The target is the phosphocarrier protein HPr from Collinsella.

Target sequence: MYSKTTTIVNASGLHARPAAVFAKQAGAYESKVTIRNITKASSALDATSMLSIMMLAAKQGDEVEIAAEGADEEKAVDELVQLLEDGCGE

Starting nanobody, numbered sequentially along the chain: EVQLVESGGGLVQTGGSLRLSCTASGSISGFNPMGWYRQVPGTQYELVAGIIGSSPTQYEDSVKGRFTISRDNAKNTLYLQMNSLKPEDTGMYYCAGYFRRTKLDSWGQGTQVTVSS

Structure prediction before any mutation:
Amino acid sequence: MYSKTTTIVNASGLHARPAAVFAKQAGAYESKVTIRNITKASSALDATSMLSIMMLAAKQGDEVEIAAEGADEEKAVDELVQLLEDGCGE
Amino acid sequence: EVQLVESGGGLVQTGGSLRLSCTASGSISGFNPMGWYRQVPGTQYELVAGIIGSSPTQYEDSVKGRFTISRDNAKNTLYLQMNSLKPEDTGMYYCAGYFRRTKLDSWGQGTQVTVSS
């Protein structure tokens, strides 16, 4: 298992569009990927689920944790953290 | 394939109440988490209320204290009780859930809620 934390940069948080972008990329890895909202003390949810990502209610400035377990776990976490820091294409 | 179907939308005056229901063609117990999402015309989808198991987890700030999410696995139904409705609550309301067996999101077709002044 490998994990990192990062801060949400999107002005409107992880709403529908960035959630969809993140979920799509999270599904491209062999590893099982989860995300949780540390600031709101959420449970970890499947990062490939757009509705679950939206349910985190992650707002700008919230800290989230990306975790992965599998053969490509380090690549998955590092790239997904970068995607969040880039604003998921926003 | 398990489908979700919403009902209970309609036209209501400001201050009124509606109860939305969401039923599954299979067992709703296979979905976790579940939630209600809405789209006001010209906007993106937003989370209204979420539930993990039988425990509500999140409410959109603008609906806190007015809306209640609940699920009844025995009746195969997810509910959204909507009280003290405002014109800003007008939109298409979607039931959605993560189906654990297939690891896929399922979304209903939506039910229209219109709140008049």

All structures and effects described here come from computational predictions of the binding interface, not from measurements.

## Step 1: Y98T

Y98T, in the nanobody's CDR3, was predicted to weaken binding relative to the starting design, our first reference. The tyrosine had hydrogen-bonded to target D46 and packed against D46 and S49. Threonine, probably too short to do the same, only grazed target S49, L51 and S52. Y98 stayed.

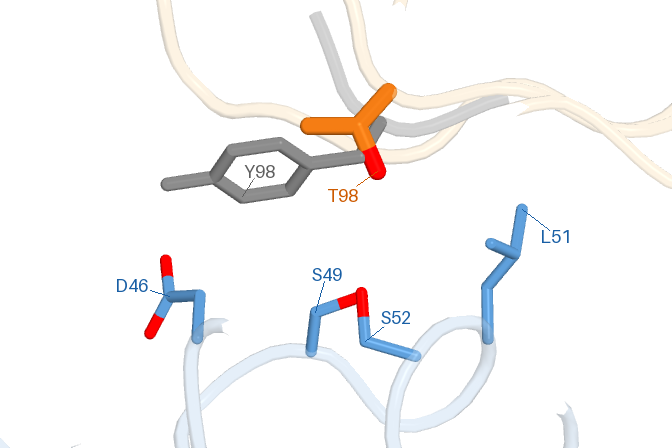
Y98T near target D46, S49, L51 and S52, with the old side chain gray, the new one orange and the target blue. In every panel, a dashed line is a polar contact in that particular model; the text follows the consensus of the predictions, so the two can differ.

## Step 2: D105N

The CDR3 mutation D105N scored far below the reference. D105 had hydrogen-bonded to target S49 and to the backbone of M50 and L51, in a helix. With asparagine, no reliable complex emerged. The two side chains are similar in size, which suggests that the carboxylate was important for accepting those bonds.

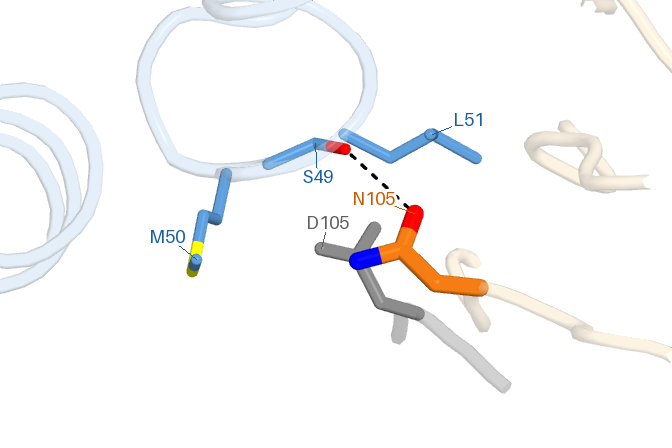
D105N beside target S49, M50 and L51.

## Step 3: A96E

With A96E, at the base of CDR3, predicted affinity was much lower. The alanine had lightly touched target L51, and the variant could not be placed with confidence. A long, charged side chain may fit poorly beside that hydrophobic leucine, so A96 was kept.

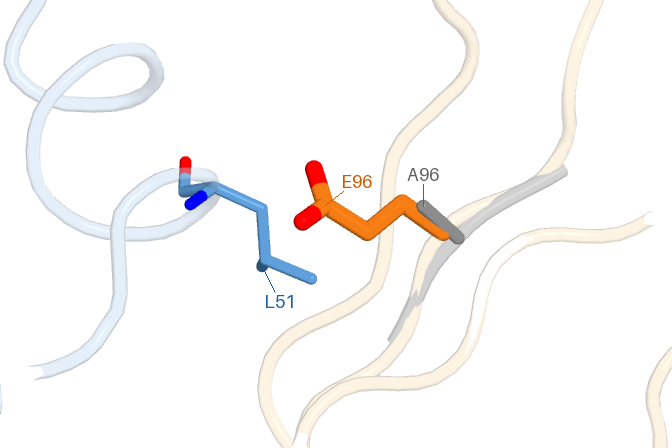
A96E near target L51, with the variant overlaid on the reference pose.

## Step 4: I52G/K103Q/D105Y

Combining I52G in CDR2 with K103Q/D105Y in CDR3 was predicted to weaken binding sharply, and left the binding mode uncertain. I52 had brushed target S43, L45 and M55, while K103 had no consistent partner. Losing the D105 carboxylate is a plausible cause, though the three changes cannot be separated.

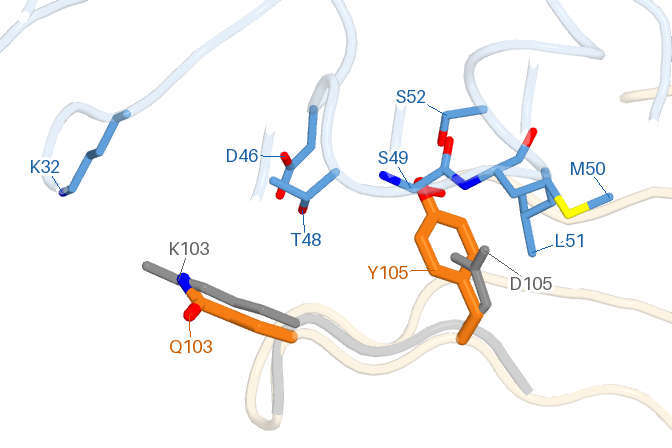
K103Q/D105Y overlaid on the reference pose, near target residues including D46, S49, M50 and L51.

## Step 5: M34L

M34L, in CDR1, scored above the reference. Both methionine and leucine made only marginal contact with target M55, but elsewhere the nanobody's Y37 gained packing on M55, and its I52 on L45 and M55. Leucine may have acted indirectly, settling its neighbors against this hydrophobic patch. The variant became the reference.

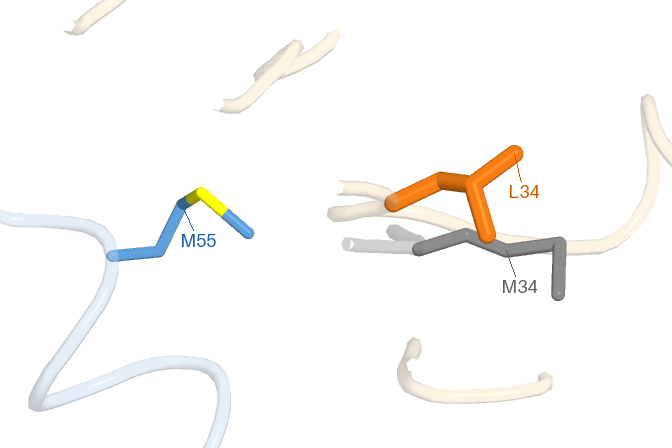
M34L near target M55.

## Step 6: N32Q/S55K

N32Q in CDR1 and S55K in CDR2 together left predicted affinity about unchanged. N32 had grazed target L45, and S55 had packed on S42 and hydrogen-bonded to S43. Neither replacement held a contact, while the nanobody's Q44 gained packing on target H15 and R17. The lost contacts were apparently dispensable or offset, and the pair was not adopted.

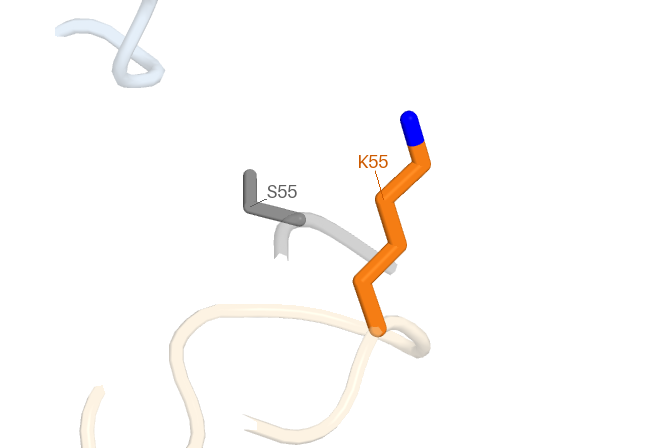
S55K, with the earlier nanobody overlaid on the new pose and no target residue close enough to show.

## Step 7: Q58N

Q58N, in CDR2, scored level with the reference. The shorter amide preserved packing on target A57 and added a hydrogen bond to the backbone of M55. That extra bond brought no clear benefit, and Q58 remained.

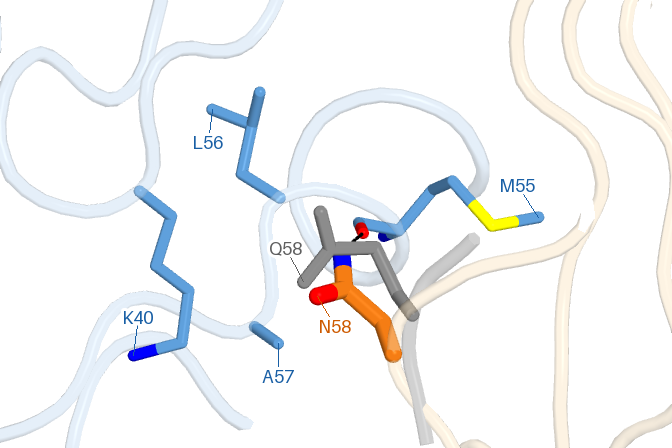
Q58N among target K40, M55, L56 and A57.

## Step 8: P33V/I51Y

Predicted affinity was higher with P33V in CDR1 and I51Y in CDR2. Proline had packed on target L45, S52 and M55, and the branched valine reached L51 as well. Nanobody position 51 barely met target M55 before or after. Fuller coverage of the hydrophobic patch is a reasonable explanation, but neither mutation was tested alone. Both entered the reference.

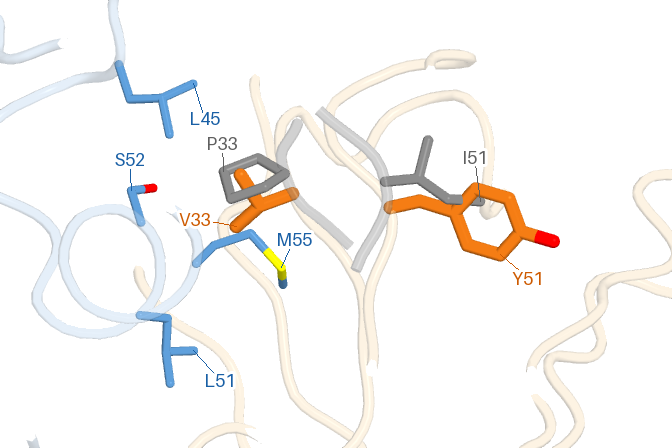
P33V/I51Y beside target L45, L51, S52 and M55.

## Step 9: Y98T

On this updated background, Y98T was predicted to weaken binding greatly. Threonine hydrogen-bonded to target S49 but gave up the contacts with D46. Meanwhile the nanobody's D105 lost its hold on S49 and its bond to the M50 backbone. The tyrosine may therefore also support the neighboring CDR3 contacts, and it was retained.

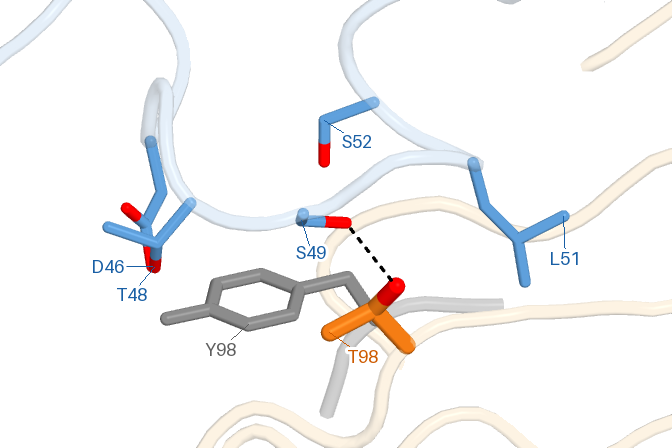
Y98T near target D46, T48, S49, L51 and S52.

## Step 10: G35S/Y98L

G35S in CDR1, paired with Y98L in CDR3, scored well below the reference. No dependable pose was found, so the new contacts are unknown. The pair removed the ring lying against target D46 and S49 and added a side chain where glycine had skimmed M55. Either could have been responsible.

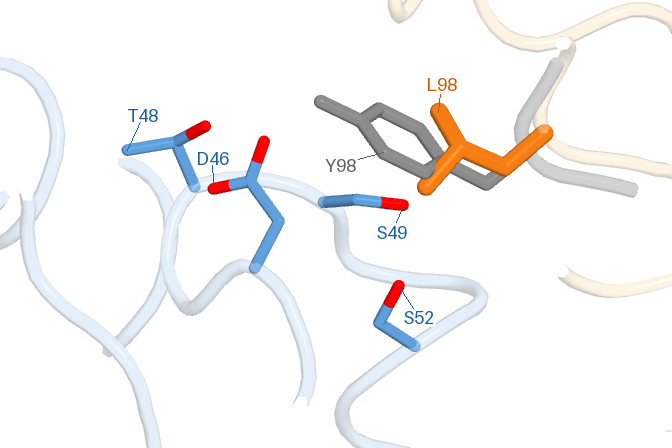
Y98L near target D46, T48, S49 and S52.

## Step 11: Y98F

Y98F made little difference to predicted affinity. Phenylalanine lacks the hydroxyl, so the hydrogen bond to target D46 disappeared, but packing on D46 and S49 survived. Set beside the threonine results, this suggests that the ring mattered more than the bond. The reference kept its tyrosine.

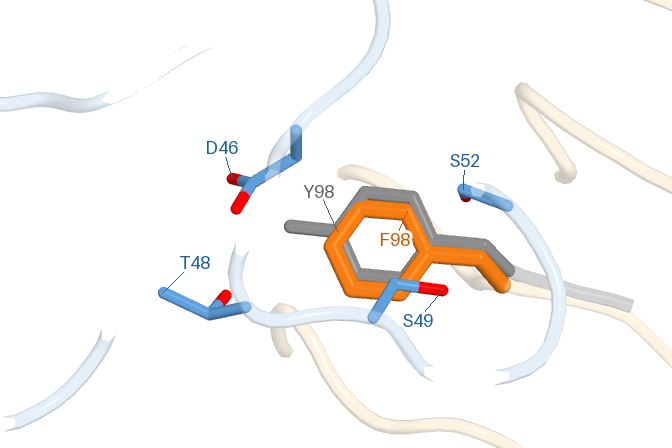
Y98F against target D46, T48, S49 and S52.

## Step 12: D105H/S106F

The CDR3 pair D105H/S106F was predicted to weaken binding. Histidine still hydrogen-bonded to target S49 and packed on S49 and L51, but lost both backbone bonds to M50 and L51. F106 lacked the serine's faint contact with L51. Gains elsewhere, including a salt bridge from nanobody K103 to target D46, evidently did not compensate, and the pair was dropped.

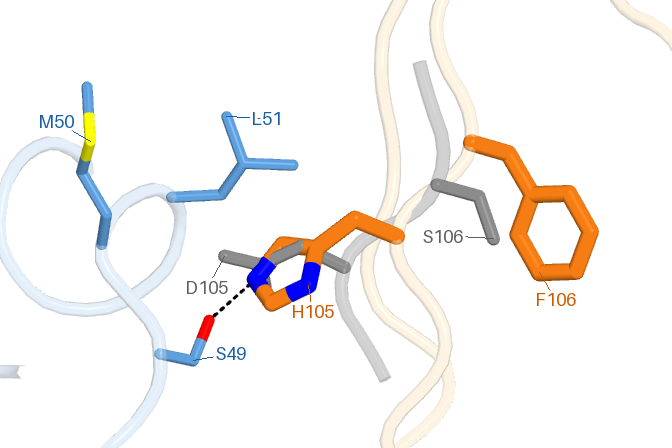
D105H/S106F beside target S49, M50 and L51.

## Step 13: I52D/S55T/P56N

Three CDR2 mutations, I52D/S55T/P56N, were together predicted to strengthen binding. D52 preserved the isoleucine's packing on target L45 and M55 and added hydrogen bonds to S43, involving both side chain and backbone. N56 bonded to the target's A41 backbone, where proline had offered no lasting contact. Position 55 had no steady partner in either design here.

Elsewhere, nanobody Q44 bonded to target E90, Y45 to the A16 backbone and Q58 to the K40 backbone. Polar side chains seem to suit the exposed K40–S43 loop, although the credit belongs to the trio as a whole. It became the reference.

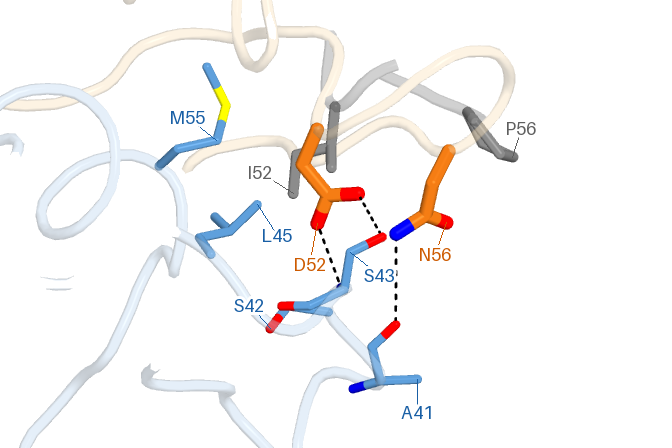
I52D and P56N along target A41, S42, S43, L45 and M55.

## Step 14: G30D/L34I/Y51I

G30D/L34I in CDR1 with Y51I in CDR2 scored below the reference. These positions hardly met the target: 30 had no stable contact, 34 lost its light touch on M55, and 51 kept one. The cost may have been indirect, since nanobody V33 lost packing on target L51, Q44 its bond to E90 and D52 one bond to S43. None of the three was kept.

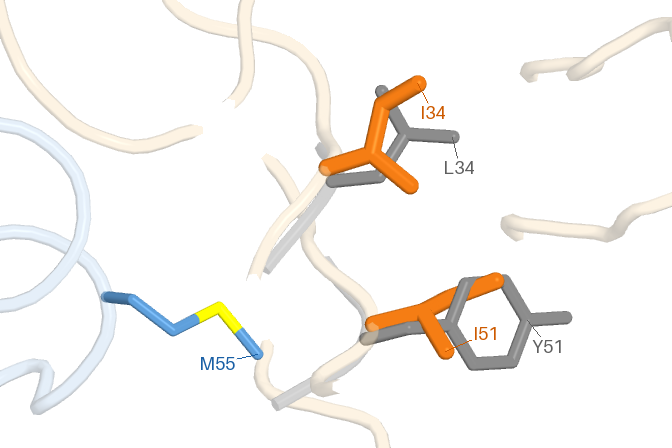
L34I and Y51I near target M55.

## Step 15: G35S

With G35S alone, predicted affinity was far lower. Serine, like glycine, only skimmed target M55, so its own contacts do not explain the drop. However, nanobody V33 came off target L45, and Y45 and D52 lost backbone bonds to A16 and S43. Even a small side chain here may shift how the nanobody sits. G35 stayed, and this mutation may also have contributed to the result in step 10.

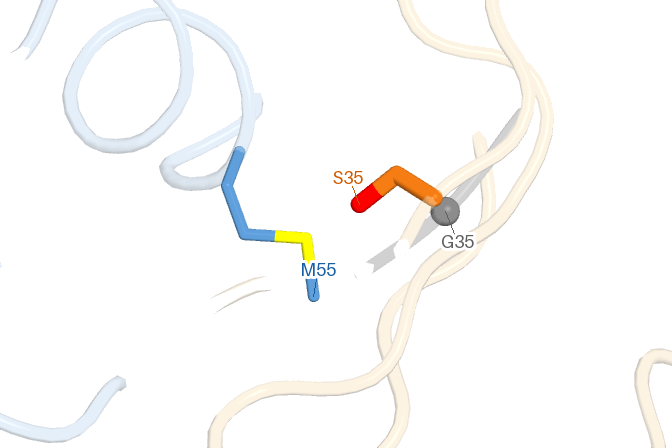
G35S near target M55.

## Step 16: D52E/D105Y

D52E in CDR2 with D105Y in CDR3 was predicted to weaken binding. The longer glutamate still bonded to target S43, but lost the bond made by its own backbone and the packing on M55. Y105 packed on target S49 and L51 and bonded to the M50 backbone, yet lacked the bonds to S49 and the L51 backbone. Both sites seem better matched to a compact aspartate, though their effects were not isolated. The reference stood.

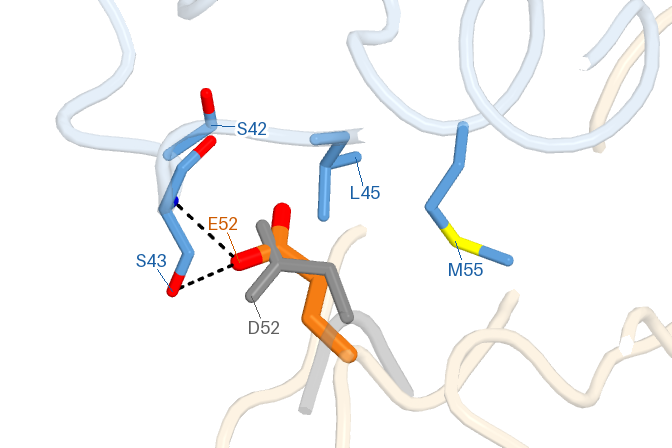
D52E beside target S42, S43, L45 and M55.

## What this target wants

The best design was the one from step 13, carrying P33V/M34L/I51Y/I52D/S55T/P56N. It had a confidently modelled interface and a predicted affinity far higher than that of the starting nanobody.

Final sequence: EVQLVESGGGLVQTGGSLRLSCTASGSISGFNVLGWYRQVPGTQYELVAGYDGSTNTQYEDSVKGRFTISRDNAKNTLYLQMNSLKPEDTGMYYCAGYFRRTKLDSWGQGTQVTVSS

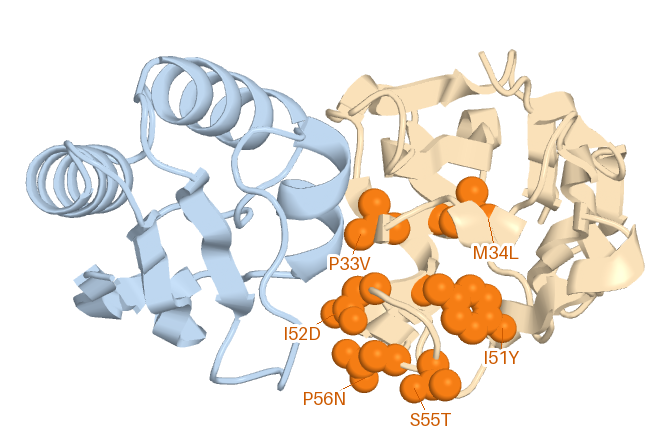
The final complex, with the target pale blue, the nanobody pale orange and the mutated side chains as orange spheres.

The predictions favor a binder that covers the target's hydrophobic L45, L51, M54 and M55 with nonpolar or aromatic side chains, here V33, A96 and the framework residues Y37, L47 and W107. Just behind that surface, they favor leucine over methionine at nanobody position 34 and glycine at 35.

Around the patch, they favor well-placed polar groups: aspartate at 105 for target S49 and the M50–L51 backbone, and the combination containing D52 and N56 for the A41–S43 loop. Position 98 appears to need an aromatic ring against target D46 and S49, with the hydroxyl optional. Framework contacts complete the modelled rim, with Q44 and Y45 at target H15–R17, and E60 and D61 forming salt bridges to target K59 and K40, though these positions were never varied.

The changes to avoid, according to the predictions, are replacing D105 (even with asparagine), giving up the ring at 98, putting glutamate at 96 beside target L51, and adding even a serine side chain at 35.